# Tuning a minibinder against an Imm33-like protein

The target is an Imm33-like domain-containing protein from Pseudoduganella armeniaca. Its binding site is mostly strands and loops, with a hydrophobic patch bordered by charged and polar side chains.

Target sequence: MQEIRCPFVACDLNMKVGIARNVREGARPIHGVRIVPDAAISGWFFWGGEEAPSDDPDFYLPLHGVHLYEWAPLVLPYLGLAPGWRFIVTEEYEDVYHGAGLD

Starting minibinder, 94 residues: QIPPLTYEEIREIVEEFGEEEALRLFVKLLQAQGFKVSEEEFIEMFERMLKAKDDEDEDRADWIVIAIAIILRAFEIARTDDRRYARKKLKKGD

The predicted pose of the binder on its target:
Amino acid sequence: MQEIRCPFVACDLNMKVGIARNVREGARPIHGVRIVPDAAISGWFFWGGEEAPSDDPDFYLPLHGVHLYEWAPLVLPYLGLAPGWRFIVTEEYEDVYHGAGLD
Amino acid sequence: QIPPLTYEEIREIVEEFGEEEALRLFVKLLQAQGFKVSEEEFIEMFERMLKAKDDEDEDRADWIVIAIAIILRAFEIARTDDRRYARKKLKKGD
């Protein structure tokens, strides 16, 4: 059986990502991490800036994946990365790598 | 290391104990794993995520589980930060 794949256009309309407010506000770089998907949760988490992600109550918001086109189009090319993979991107910088302990 | 709670496990706890007591249990779970988070801080995160609900077609019961799952996973992700970008910036002197 073929795995369910979730390309942004075809299968992500109902799945959720976690996205920090500062990504929508234009913070750079954008970091992304993919953890194992589960039910309606795609496993993608994104945040912006040079600092570590925060546990501030407003740091992450749930978002339907379809809205990434509007909120953070820069992350779209990376949505097919497997669990355990991460990226750090700007318009002029790209770093894609495997992060220990996330898969 | 304890595997993160699944969506179904979170839903079962919320259904069994009710929203208020389930939130307290999740805070104690985080604290037992070494996270420094108070009950008040966790409830505040949860309440803000409830207010961020799209208001369209999402069932509230499902949104509660989604919100909790995202909070719990966000704590795990923060613990794995490797400061990769900041270290590269310092090495370049920029």

All structures and binding effects described here are computed predictions, not measurements.

Initially, binder helix 4 lays I66, I70, A74 and I77 across a surface that includes target I35, F45, Y60 and P62. Helix 3 meets the loop around target P57, and helix 5 reaches target D95 and Y97. Each candidate is compared with the parent, meaning the best design so far. Residues belong to the binder unless labeled as the target's.

## Helix 3 and the region around helix 5

In simulations of the complex, E44F+A74L+D81N+D82E is predicted to bind less favorably than the parent. L74 reaches target F45, and N81 hydrogen-bonds to target E51 and R86, but F75 leaves target D55 and T80 leaves target L102. The new contacts may not repay those losses, though no single mutation can be blamed.

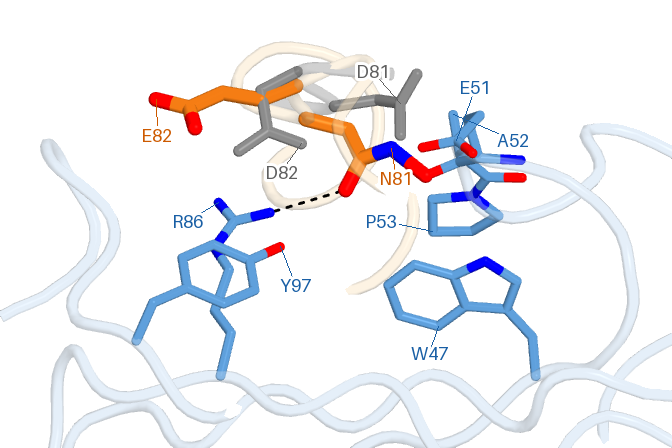
D81N and D82E near target E51, P53 and R86, with old side chains gray, new ones orange and target residues blue. These views use one predicted model apiece and draw its polar contacts as dashes; some don't hold up in repeat predictions, and the text doesn't count them.

With the parent as the baseline, A52E raises predicted affinity. Alanine on helix 3 only grazes target L61, while glutamate also approaches target R21, and F35 and F42 settle against target P57. Charge complementarity and better seating on that loop plausibly both help. A52E is carried forward.

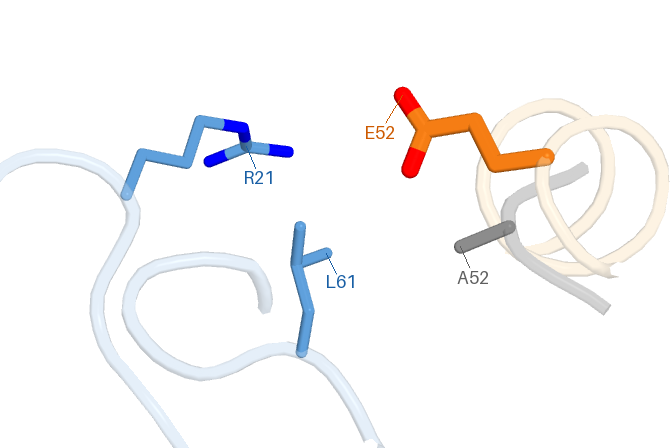
A52E beside target R21 and L61.

As a result of K89R, some predicted affinity is lost. The helix 5 lysine only brushes target E50 in the parent, whereas arginine forms a salt bridge with target D95 and rests on target Y97. However, the binder shifts, and F35, F42 and I71 leave target P57, which may outweigh the new bridge.

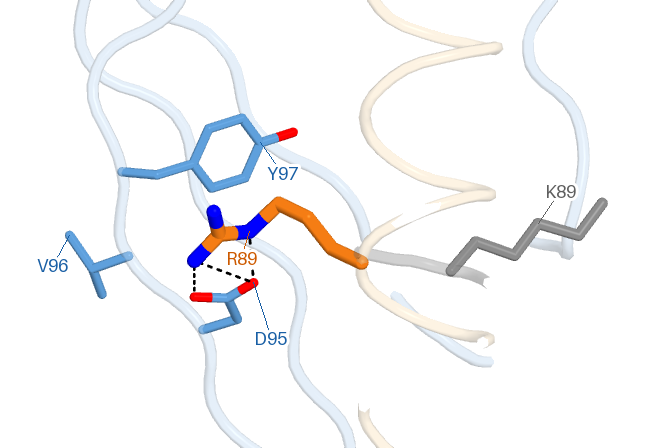
K89R near target D95 and Y97, with the old binder overlaid on the new pose.

The next candidate modeled is D82G, and it appears to impair binding. The loop aspartate pairs with target R86 and hydrogen-bonds to target Y97, while glycine merely skims target W47. Packing at target P57 also thins. Lost polar contacts and a floppier loop are both reasonable explanations.

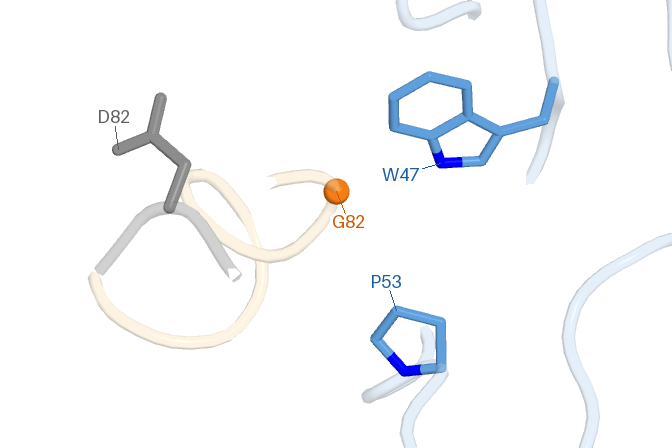
D82G near target W47 and P53, with the old binder overlaid on the new pose.

E52D is computed to give a likely looser binder than the parent. Aspartate makes a salt bridge to target R21, which glutamate only approaches, yet F35 and F42 come off target P57. Perhaps the shorter side chain pairs with the arginine at the expense of packing nearby.

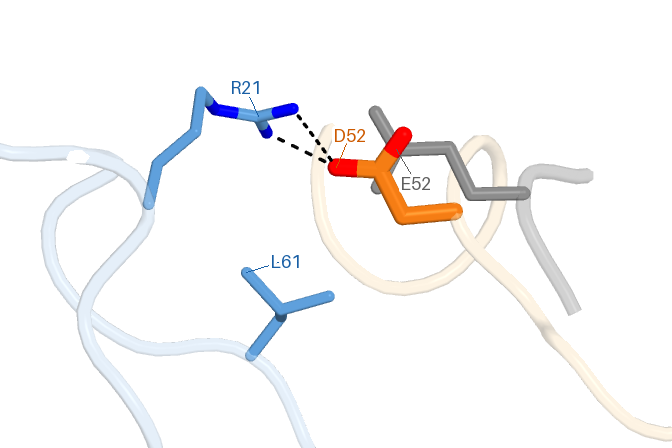
E52D beside target R21 and L61.

## The hydrophobic patch and its borders

In simulations, the I66K variant is predicted to bind less favorably than the parent. Isoleucine on helix 4 lies against target K16 and I41. With lysine, the binder adopts a different pose, in which this residue meets target V66 and Y69 and pairs with target E70. A positive charge probably fits poorly in a greasy spot beside target K16.

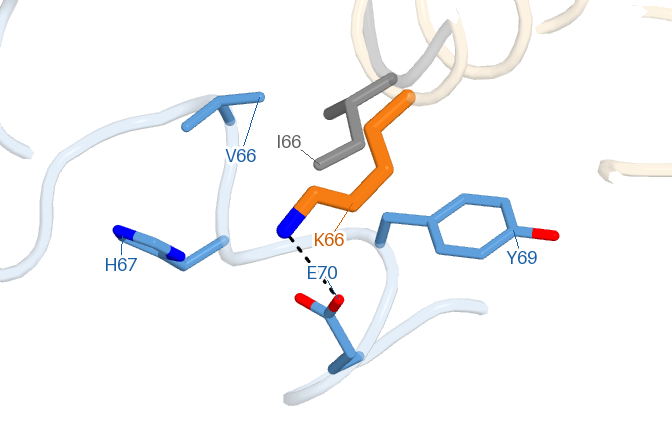
I66K near target V66, Y69 and E70, with the old binder overlaid on the new pose.

Relative to the parent, M49K raises predicted affinity. Methionine on helix 3 rests against target D58 and L61. Lysine hydrogen-bonds to the backbone of target P57 and Y60 and forms a salt bridge with target D58. Its amine can satisfy backbone carbonyls as methionine cannot, apparently outweighing the like charge of nearby target R21. M49K joins the parent.

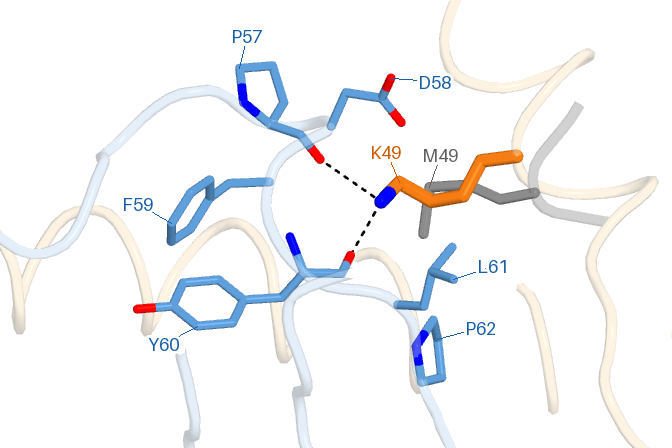
M49K against target P57, D58 and Y60.

With R83H, predicted affinity is neither gained nor lost. The helix 5 arginine has no lasting partner on the target. Histidine touches target P53 while I77 loses it, which looks like an even trade. The parent keeps R83.

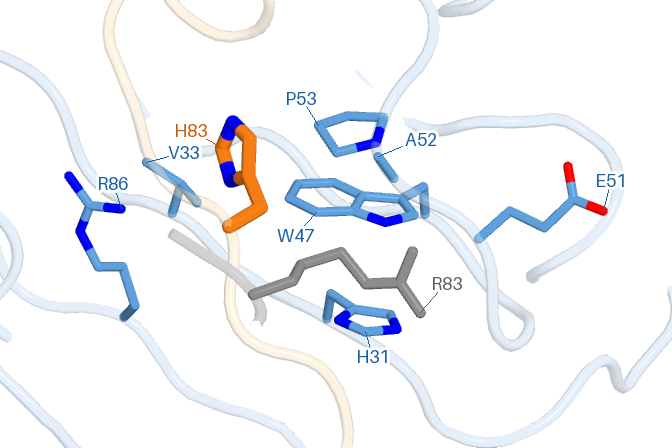
R83H near target W47, P53 and R86.

Modeled together, L50Y+D55E+A69L+R73K appear to enhance binding. L69 keeps alanine's contact with target I41 and extends to target D38. K73 stays on target I35 and F45 but lacks arginine's salt bridge to target D38. Position 50 makes no steady contact either way, and E55 gives up target H64. K49 also trades its bridge to target D58 for contact with target P62. Fuller packing by leucine is a tempting explanation, but no mutation is isolated here. All four are carried forward.

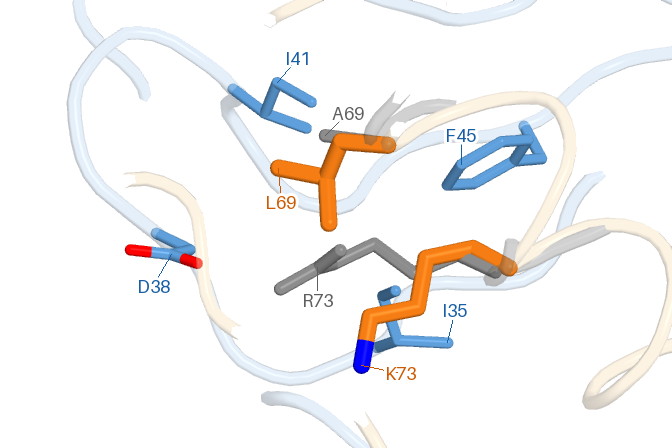
R73K and A69L against target I35, D38, I41 and F45.

F42S+D54N+L69F+R84H likely binds more loosely than the parent, according to the prediction. S42 loses target P57, N54 loses aspartate's hydrogen bonds to target H64, and H84 replaces a salt bridge to target D95 with a hydrogen bond. F69 touches the same residues as leucine. Several anchors change at once, so their shares are unknown.

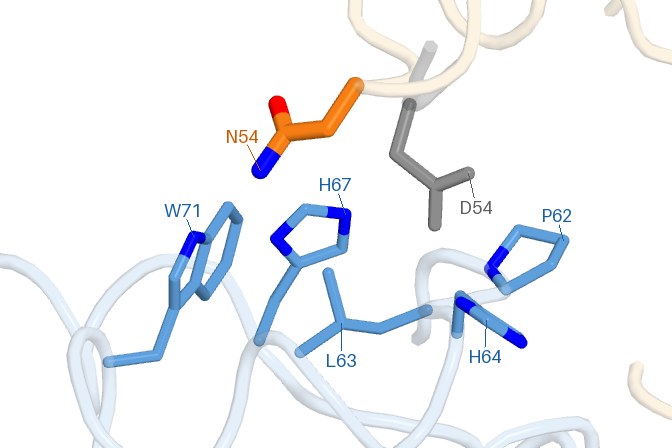
D54N near target H64 and H67.

In simulations of the complex, I70W is predicted to bind far less favorably than the parent. Isoleucine sits among target F45, Y60 and P62. Tryptophan additionally reaches target V17, G18, I41 and L61, but K49 loses its hydrogen bonds to the target backbone. The ring is probably too bulky, disturbing its neighbors even as it touches more surface.

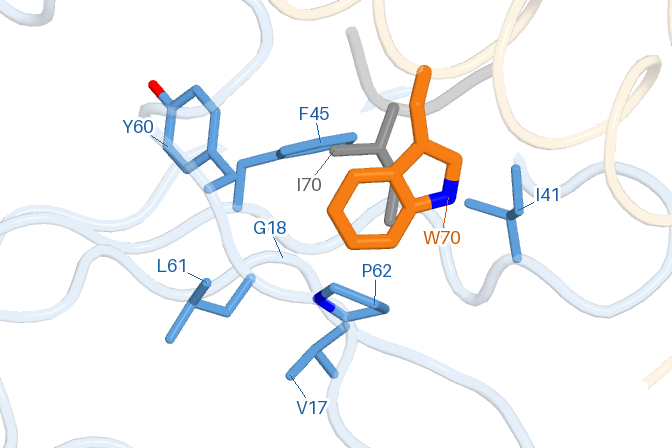
I70W among target V17, F45, Y60 and P62.

Compared with the parent, E76Q keeps predicted affinity at baseline. Both side chains only graze target G101 and L102, so the charge seems to matter little here. E76 stays.

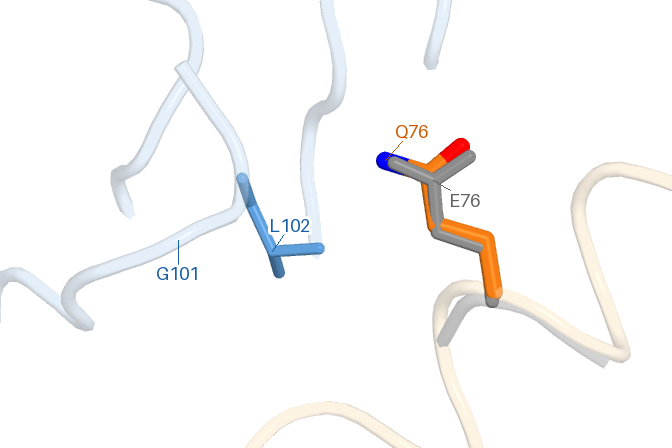
E76Q beside target G101 and L102.

## Helix 3, the loops and the tail

As a result of the reversion K49M, predicted affinity drops. Methionine keeps contact with target L61 and P62 and adds target D58, but cannot donate hydrogen bonds to the backbone of target P57 and Y60. Since K49 has no salt bridge in this parent, those backbone bonds look like its main contribution.

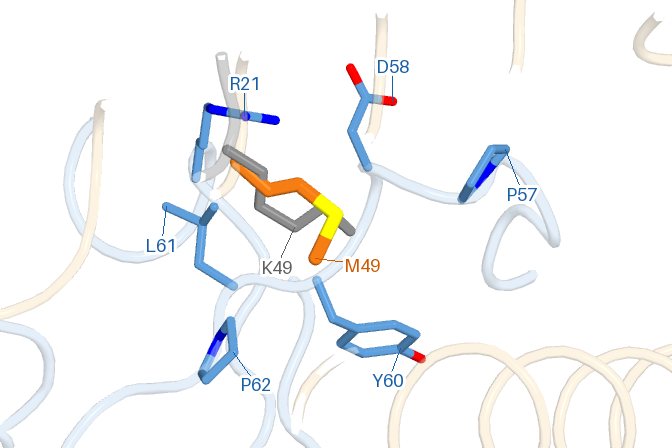
K49M near target P57, Y60, L61 and P62.

Modeling D94S appears to leave binding unaffected. Neither version of the binder's terminal residue holds a steady contact with the target, and the mutation is not kept.

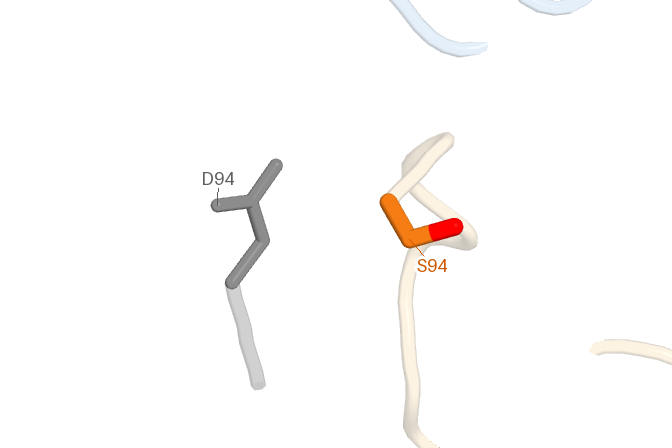
D94S, with the old binder overlaid on the new pose and no target residue close enough to draw.

D81S comes out likely on par with the parent in predicted binding. Aspartate has a backbone hydrogen bond with target R86; serine also bonds to that residue and touches target P53. Preserving the link may be enough. D81 stays.

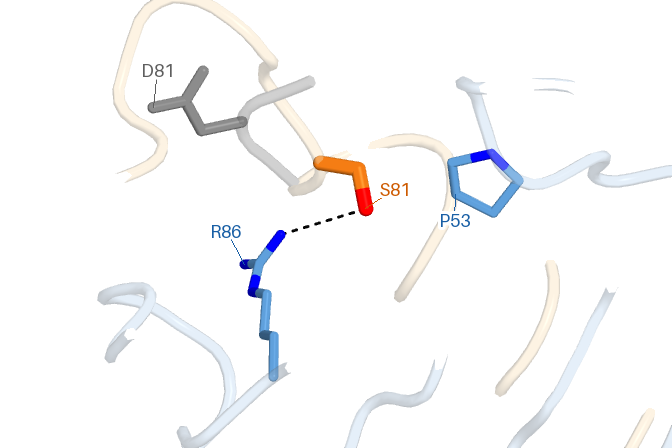
D81S beside target P53 and R86.

In the modeled complex, K49M+D54E+T80N+D94Q is expected to bind less favorably than the parent. M49 again lacks the backbone hydrogen bonds, E54 loses those to target H64, and E56 lets go of target H64 and H67. N80 adds a backbone hydrogen bond with target R86, while Q94 stays free. K49M alone is predicted to be unfavorable and could account for the result, although the rearranged loop may contribute.

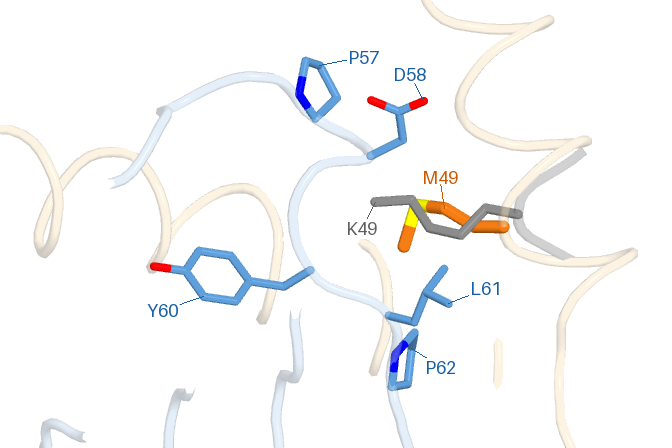
K49M near target P57, D58 and Y60.

Against the parent, D94N leaves predicted affinity level. Asparagine finds no stable partner either, consistent with a tail that lies outside the interface. The parent is unchanged.

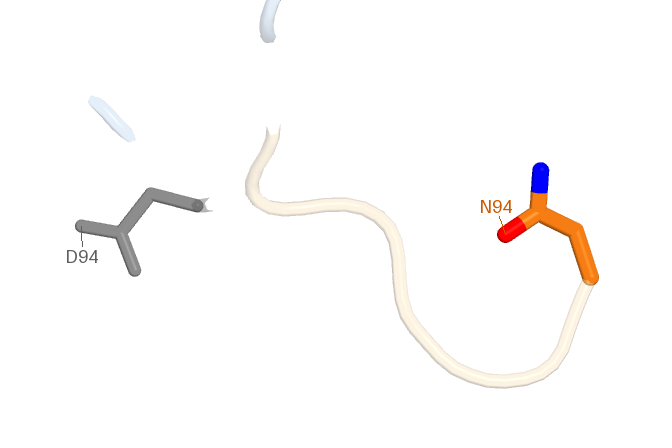
D94N, with the old binder overlaid on the new pose and no target residue within drawing range.

## Helix 4 and its exit loop

T80L brings neither a gain nor a loss in predicted affinity. Both threonine and leucine lean on target L102, while I77 swaps target I35 for target W47. Extra hydrophobic bulk seems to add little at this edge, and T80 stays.

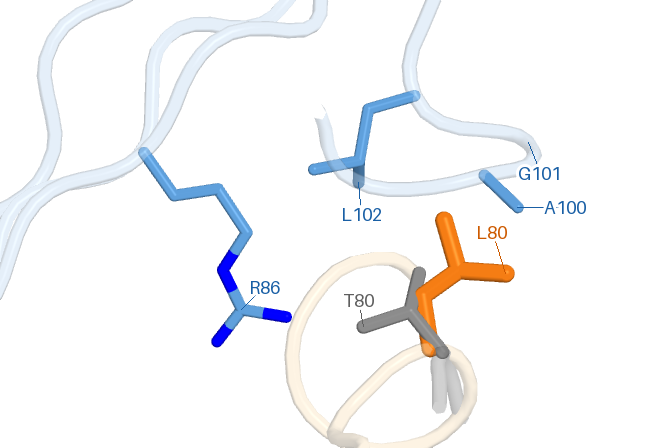
T80L near target R86, G101 and L102.

The candidate modeled here is I70V, and it appears to leave binding about the same. Valine keeps target F45 but no longer reaches target Y60 or P62. The position seems to tolerate a slightly smaller side chain much better than a far larger one. I70 is retained.

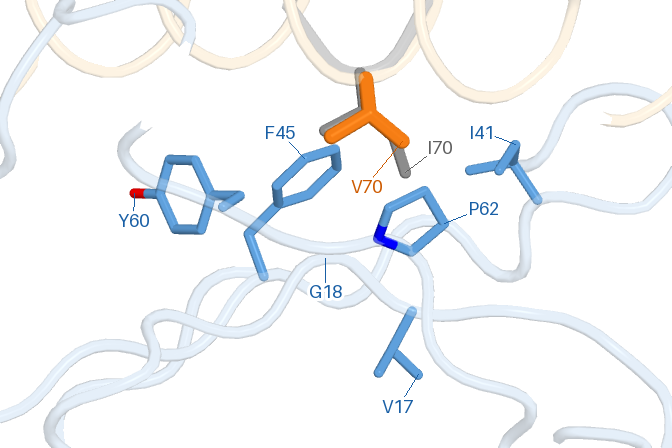
I70V among target F45, Y60 and P62.

## The whole interface

The best design carries M49K+L50Y+A52E+D55E+A69L+R73K. It is predicted to bind far better than the starting design, and its interface is modeled with confidence.

Final sequence: QIPPLTYEEIREIVEEFGEEEALRLFVKLLQAQGFKVSEEEFIEMFERKYKEKDEEDEDRADWIVIAILIILKAFEIARTDDRRYARKKLKKGD

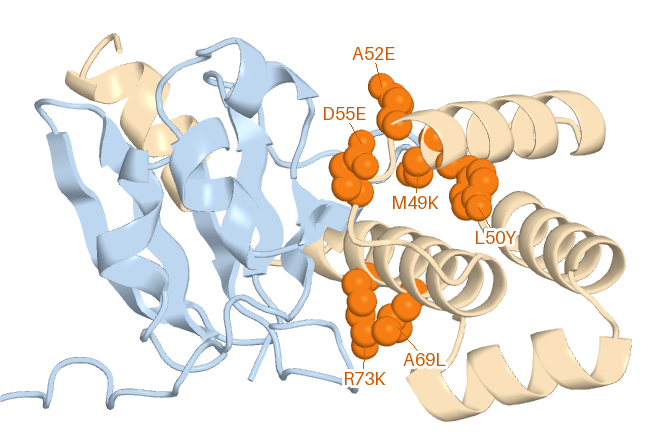
The final complex, with the target pale blue, the binder pale orange and side chains that differ from the start as orange spheres.

The predictions favor moderately sized aliphatic side chains along helix 4: I66, L69, isoleucine or valine at 70, and I77, covering target I35, I41 and F45. On helix 3, they favor lysine at 49 to bond with the backbone of target P57 and Y60, and glutamate over alanine or aspartate at 52, where it ends up paired with target R21.

Around that center, the favored designs keep F42 against target P57, D54 bonded to target H64, D82 in the loop near target R86, and R84 paired with target D95. The evidence for 42, 54, 69 and 84 comes only from combined mutations. Positions 76, 80, 81, 83 and 94 accept the single substitutions tried, without predicted benefit.

The predictions argue against lysine at 66, tryptophan at 70, glycine at 82, and new salt bridges that come at the cost of packing around target P57.